# Minibinder mutations against RNA exonuclease 4

The target is RNA exonuclease 4 from Agaricales, or possibly one domain of it.

Target sequence: MAPSIDSFLAISCTNVGVGPGGTTHLLARIAIVDYRGNTVLDKYVAPTATVTDYRTLTTGITAAHLSSPEAWSFAAIQNYCSNFFRGKILVGHSLWNDLAVLGLPHPAVDTRDVALYQPFRNALRSPHQAIGLQTLAWQLMSRRCQEGQIHPVENARAALDLYRSDAAAWEASIANECFS

Starting binder sequence: MSYRISPEEFKEEVSRLVEVAKNPGASAEELDNALTGLIEALYFSKSRKAAKEALKVLEALVDVVKNEEFKQILRRAAKFLEGYYAEYLKRRRR

All structures and binding effects described here were computed, and none was measured.

## Trial 1

L35K and E40Y changed one binder helix. Leu35 had rested on the target's Trp96, while Glu40 touched target Leu116 and formed a salt bridge with Arg121. The pair was predicted to impair binding severely, and no reliable complex emerged. Placing a charge beside tryptophan or removing the salt bridge could have been responsible.

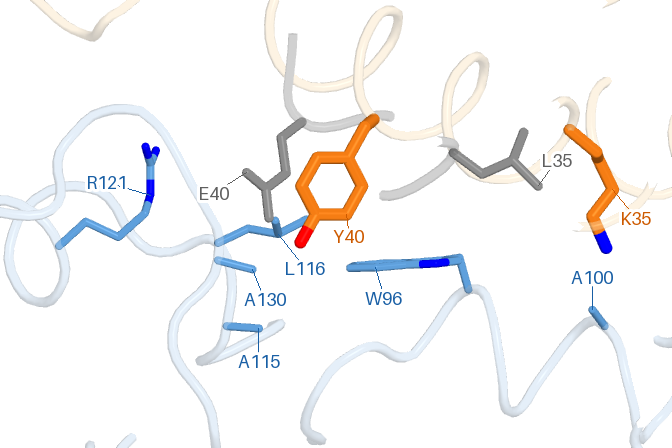
E40Y and L35K near target Trp96, Leu116 and Arg121, with old side chains gray, new ones orange and target residues blue. Throughout, dashed lines are the polar contacts of just the one model drawn; the description keeps to bonds found in a majority of the models.

## Trial 2

L31V shortened a residue without steady target contact, and E40H replaced the partner of the target's Arg121. Predicted binding fell sharply, leaving the binder's placement uncertain. Histidine lacks glutamate's negative charge, though valine may also have disturbed the helix.

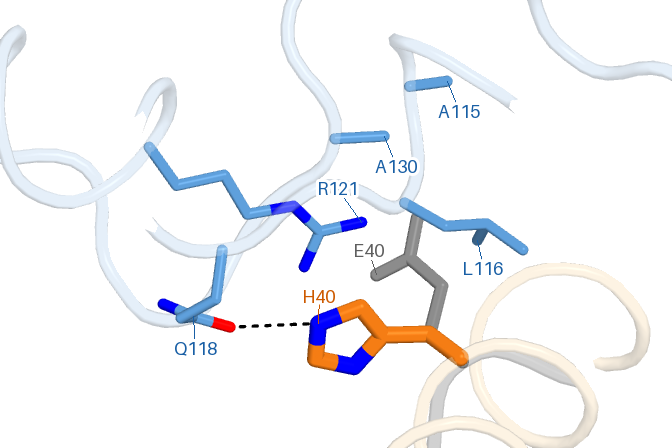
E40H near target Leu116, Gln118 and Arg121.

## Trial 3

K46M altered a binder loop that met the target's Glu177, Phe179 and Ser180, while Y85F changed a ring lying against target Ala108. Together they were predicted to impair binding greatly. Phe85 kept its contact, but Met46 had no steady partner, and the binder's backbone hydrogen bonds to Ser180 vanished. Losing the salt bridge to Glu177 may have released the loop.

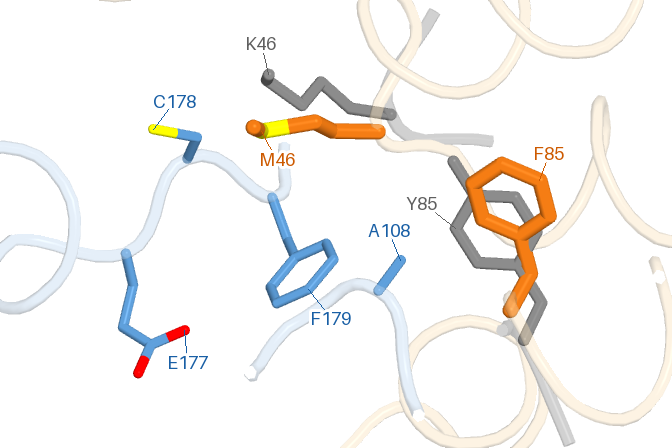
K46M and Y85F near target Ala108, Glu177 and Phe179.

## Trial 4

F44T removed a ring from the target's Leu116 and Arg121, and A77Y enlarged a residue beside target Trp96. The prediction was for much weaker binding, with no dependable docking. Threonine probably covered too little surface, or tyrosine crowded the tryptophan.

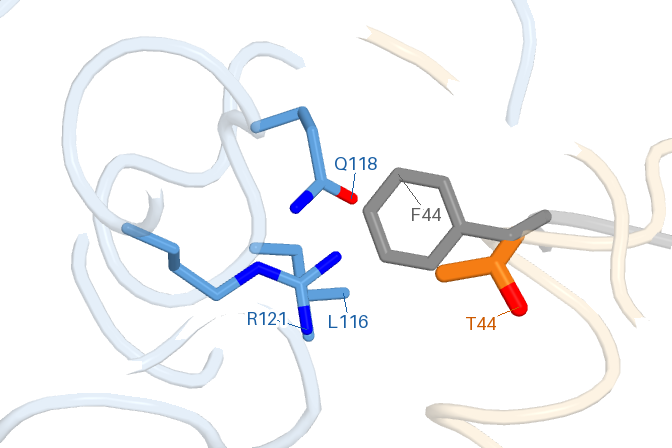
F44T near target Leu116, Gln118 and Arg121.

## Trial 5

L42W enlarged a residue with no stable target contact, and F44L replaced the ring against the target's Leu116 and Arg121. These were predicted to impair binding heavily. Trp42 reached target Ala108, but Leu44 only grazed Gln118, and the hydrogen bonds to Ser180 disappeared. Leucine seemed a poor substitute for the flat ring.

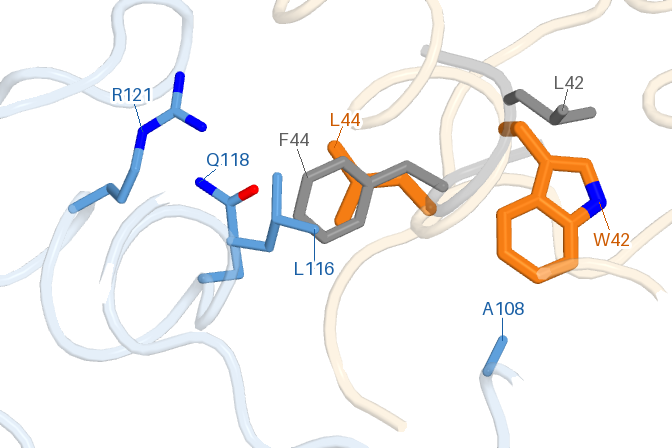
F44L and L42W near target Ala108, Leu116, Gln118 and Arg121.

## Trial 6

K79I changed a lysine that brushed the target's Gly103, and Y88W enlarged a ring against target Phe179. The pair was predicted to improve binding greatly and became the best design so far.

Ile79 settled against the target's Leu104 and Pro105, while Trp88 stayed on Phe179. Binder Arg76 gained a hydrogen bond to the backbone of target Val101, although binder Glu40 lost its salt bridge. Isoleucine plausibly suited the nonpolar loop better than lysine, but neither mutation was tested alone.

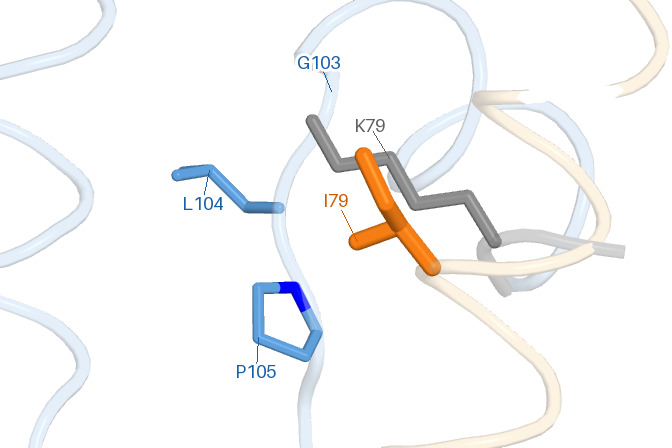
K79I near target Gly103, Leu104 and Pro105.

## Trial 7

S2E changed a serine at the fringe of the target's Gln118, and I39V trimmed a residue against target Trp96. Relative to the trial 6 design, modelled binding was far weaker. Val39 still touched Trp96, but Glu2 lay near the target's Glu177, and binder Arg76 lost its bond to target Val101. Charge repulsion and thinner packing may have outweighed the return of the binder's Glu40 salt bridge.

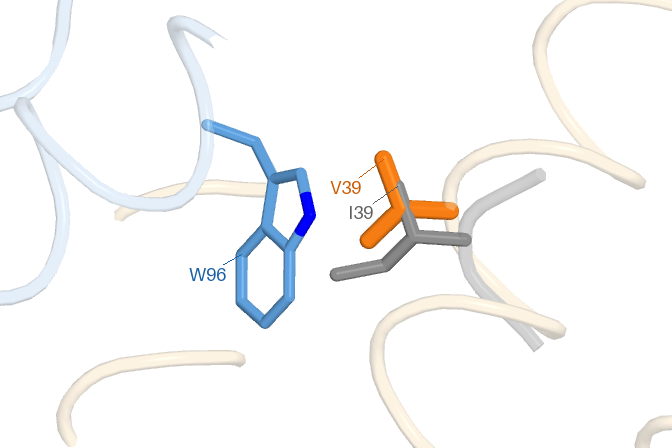
I39V beside target Trp96.

## Trial 8

S27T altered a residue that skimmed the target's Thr23, and L35F enlarged one touching target Trp96. A large impairment of binding was predicted. Neither new residue held a steady contact, and the binder shifted, losing its contacts with target Thr24. The phenylalanine may not have fitted the space leucine had occupied.

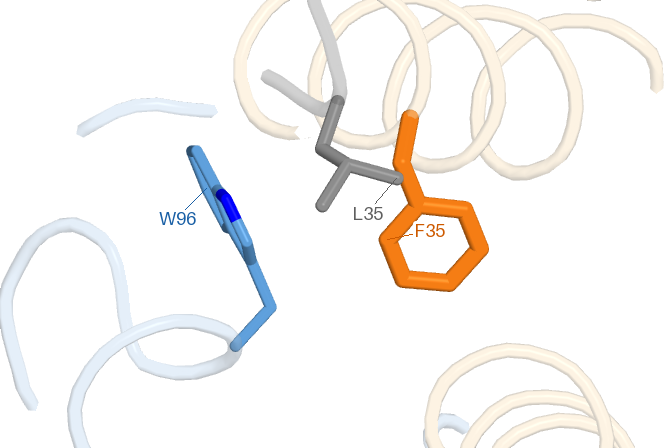
L35F beside target Trp96.

## Trial 9

A28S and F80Y each added a hydroxyl. Ala28 had touched the target's Thr24, and Phe80 its Trp96 and Leu99. The variant was predicted to improve binding, so both mutations were carried forward.

Ser28 hydrogen-bonded to target Thr24 and also touched Thr23, while Tyr80 kept the same partners. Binder Glu40 regained its salt bridge. A small polar residue seemed well matched to the threonines, though its own share of the gain was unknown.

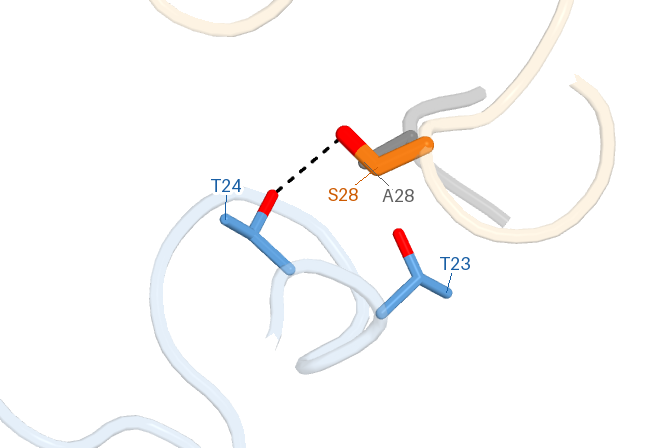
A28S beside target Thr23 and Thr24.

## Trial 10

T36V removed a hydroxyl that hydrogen-bonded to the target's Trp96, and A77V enlarged a residue then lacking steady target contact. Against the trial 9 design, they were predicted to impair binding badly, and the complex could not be modelled reliably. Valine resembles threonine in shape but cannot make that bond. Extra bulk at 77 was another possible cause.

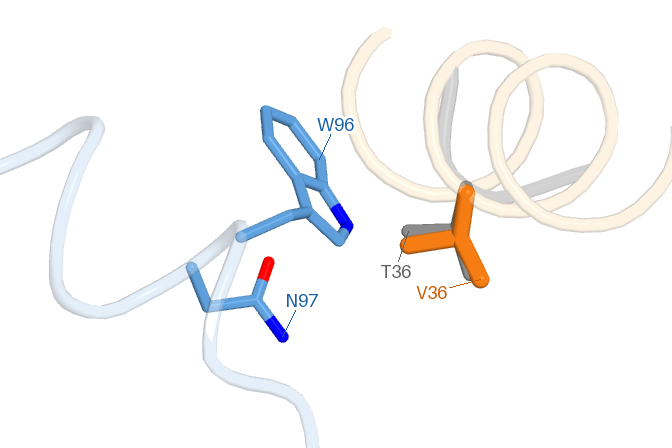
T36V near target Trp96 and Asn97, with the variant overlaid on the earlier design's pose.

## Trial 11

Y43I replaced a ring against the target's Leu116. R76K replaced an arginine that touched target Ala100 and Gly103 and hydrogen-bonded to the backbone of Ala100 and Val101. Predicted binding dropped steeply, with no convincing placement. Lysine keeps the charge but lacks arginine's broad hydrogen-bonding head, and isoleucine may have covered Leu116 poorly.

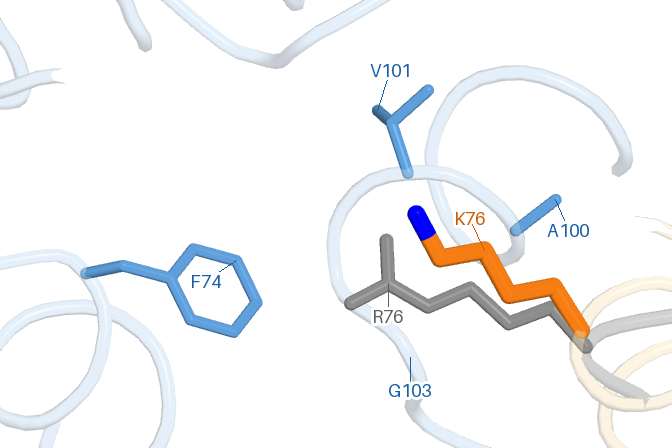
R76K near target Ala100, Val101 and Gly103.

## Trial 12

R76F changed the same arginine, and Y84F took the hydroxyl off a ring against the target's Ala108 and Thr111. This combination was predicted to impair binding. Phe84 retained those contacts and its backbone bond to Ala108, whereas Phe76 touched only target Gly103. The arginine's missing hydrogen bonds were the likelier cause.

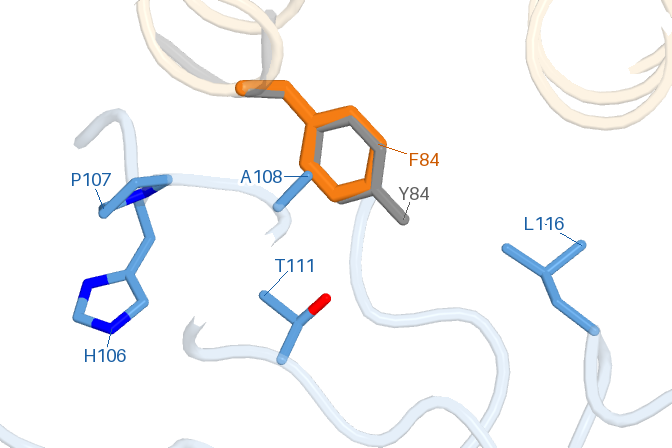
Y84F near target Pro107, Ala108 and Thr111.

## Trial 13

I39M changed a residue against the target's Trp96, and G83W replaced a glycine that lightly met the target loop from Pro105 to Ala108. Binding was predicted to suffer greatly, and no trustworthy complex formed. There was probably little room for tryptophan so near the loop, though methionine may have contributed.

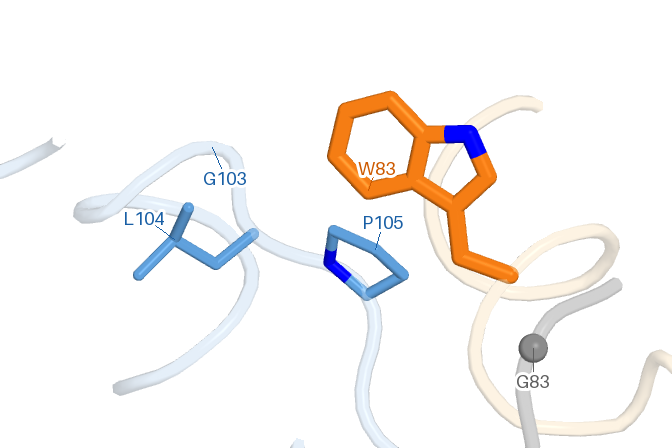
G83W near target Gly103, Leu104 and Pro105.

## Trial 14

I39L reshaped the residue against the target's Trp96, and K46R replaced a lysine then resting on target Phe179. The two were predicted to impair binding severely, leaving the docking unresolved. The contacts did not explain so large an effect from such conservative changes.

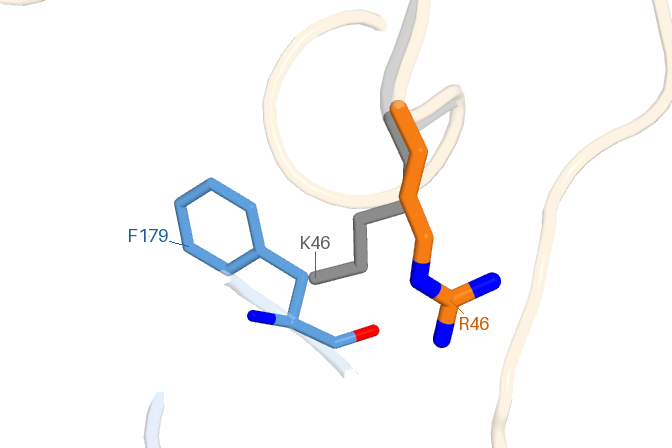
K46R beside target Phe179, with the variant overlaid on the earlier design's pose.

## Trial 15

Y43V and F44W changed neighboring rings that both touched the target's Leu116, with Phe44 also meeting its Arg121. Computed binding was much poorer. Val43 scarcely reached Leu116, Trp44 kept only Arg121, and the binder moved, pulling its Ser28 off the target's threonines. The original rings apparently fitted this patch better.

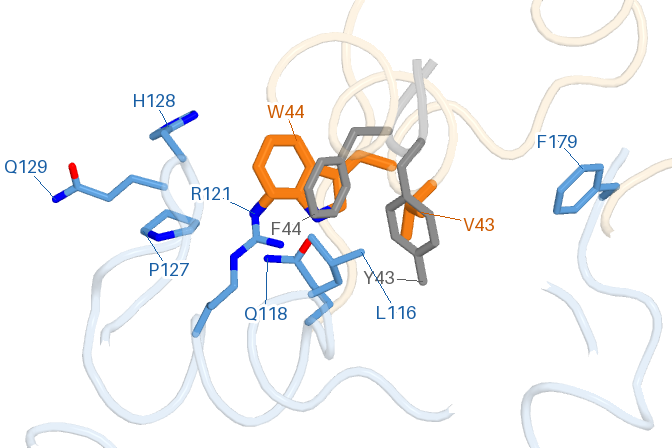
F44W and Y43V near target Leu116, Gln118 and Arg121.

## Trial 16

T36D replaced the threonine hydrogen-bonded to the target's Trp96, and Y80V shrank the ring against target Trp96 and Leu99. They were predicted to improve binding, giving a new best design so far.

Asp36 hydrogen-bonded to both Trp96 and Asn97 of the target. Val80 kept the ring's partners and added target Ala100, while binder Tyr84 gained contact with Trp96 and Leu99. The carboxylate likely suited these hydrogen-bond donors, and the smaller valine may have let Tyr84 move in.

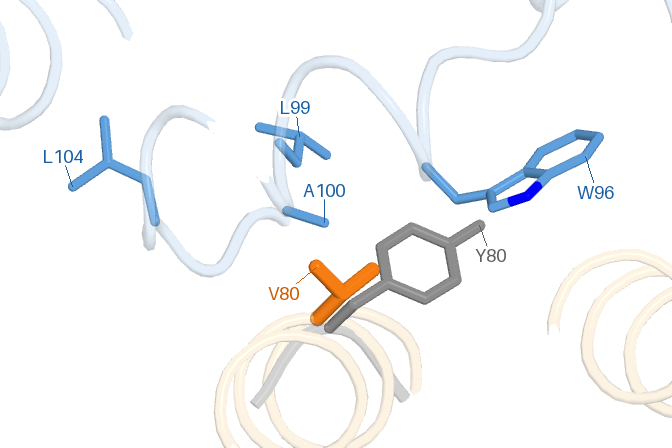
Y80V near target Trp96, Leu99 and Ala100.

## Trial 17

E40Y replaced a glutamate that touched the target's Trp96 and Leu116 and paired with its Arg121. Y85K replaced a ring against target Ala108. Compared with the trial 16 design, they were predicted to impair binding. Tyr40 kept only Leu116, Lys85 had no steady partner, and binder Tyr84 lost its backbone bond to Ala108. Weakening either patch could have explained the decline.

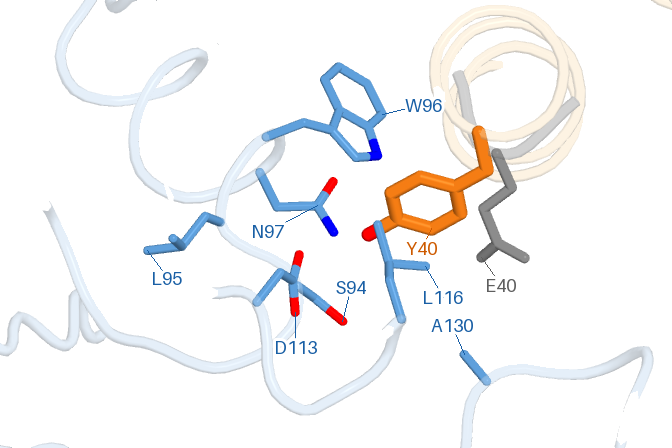
E40Y near target Trp96, Asn97 and Leu116.

## What this target wants from a binder

The best design overall came from trial 16 and carried A28S, T36D, K79I, F80V (by way of tyrosine) and Y88W. It was predicted to bind far better than the start, with a confidently modelled interface.

Final binder sequence: MSYRISPEEFKEEVSRLVEVAKNPGASSEELDNALDGLIEALYFSKSRKAAKEALKVLEALVDVVKNEEFKQILRRAAIVLEGYYAEWLKRRRR

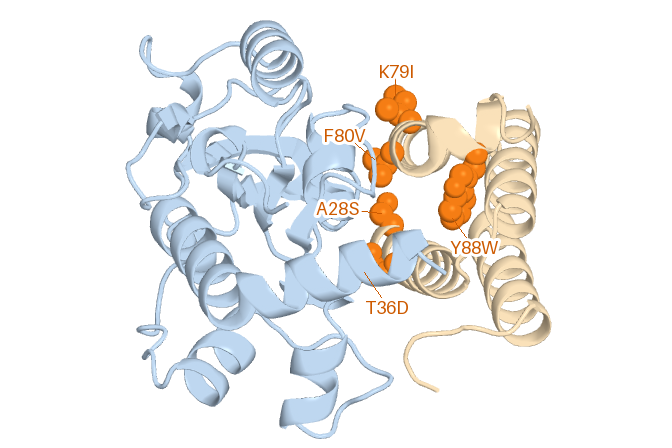
The final complex, with the target pale blue, the binder pale orange and side chains that differ from the start as orange spheres.

Mutations always came in pairs, so preferences at single positions are inferences. The predictions favored surrounding the target's Trp96 with binder Ile39, Val80 and Tyr84, plus a hydrogen-bond acceptor such as Asp36 that also reached target Asn97. Nearby, they favored nonpolar Ile79 on the target's Leu104 and Pro105, Arg76 on the backbone of its Ala100 and Val101, and Tyr85 on its Ala108.

The target's Leu116 and Arg121 were best served by the binder's aromatic Tyr43 and Phe44 and acidic Glu40. At the edges, small polar Ser28 suited target Thr24, as did binder Glu69, and Lys46 paired with target Glu177. Binder Trp88 was retained but had no steady contact in the final model.

The predictions argued against extra bulk at binder positions 77 and 83, a nonpolar residue at 36, and an acid at 2 near the target's Glu177. Every variant that replaced the binder's Leu35, Ile39, Glu40, Tyr43, Phe44, Lys46 or Arg76 was predicted to bind worse, even when the change was conservative.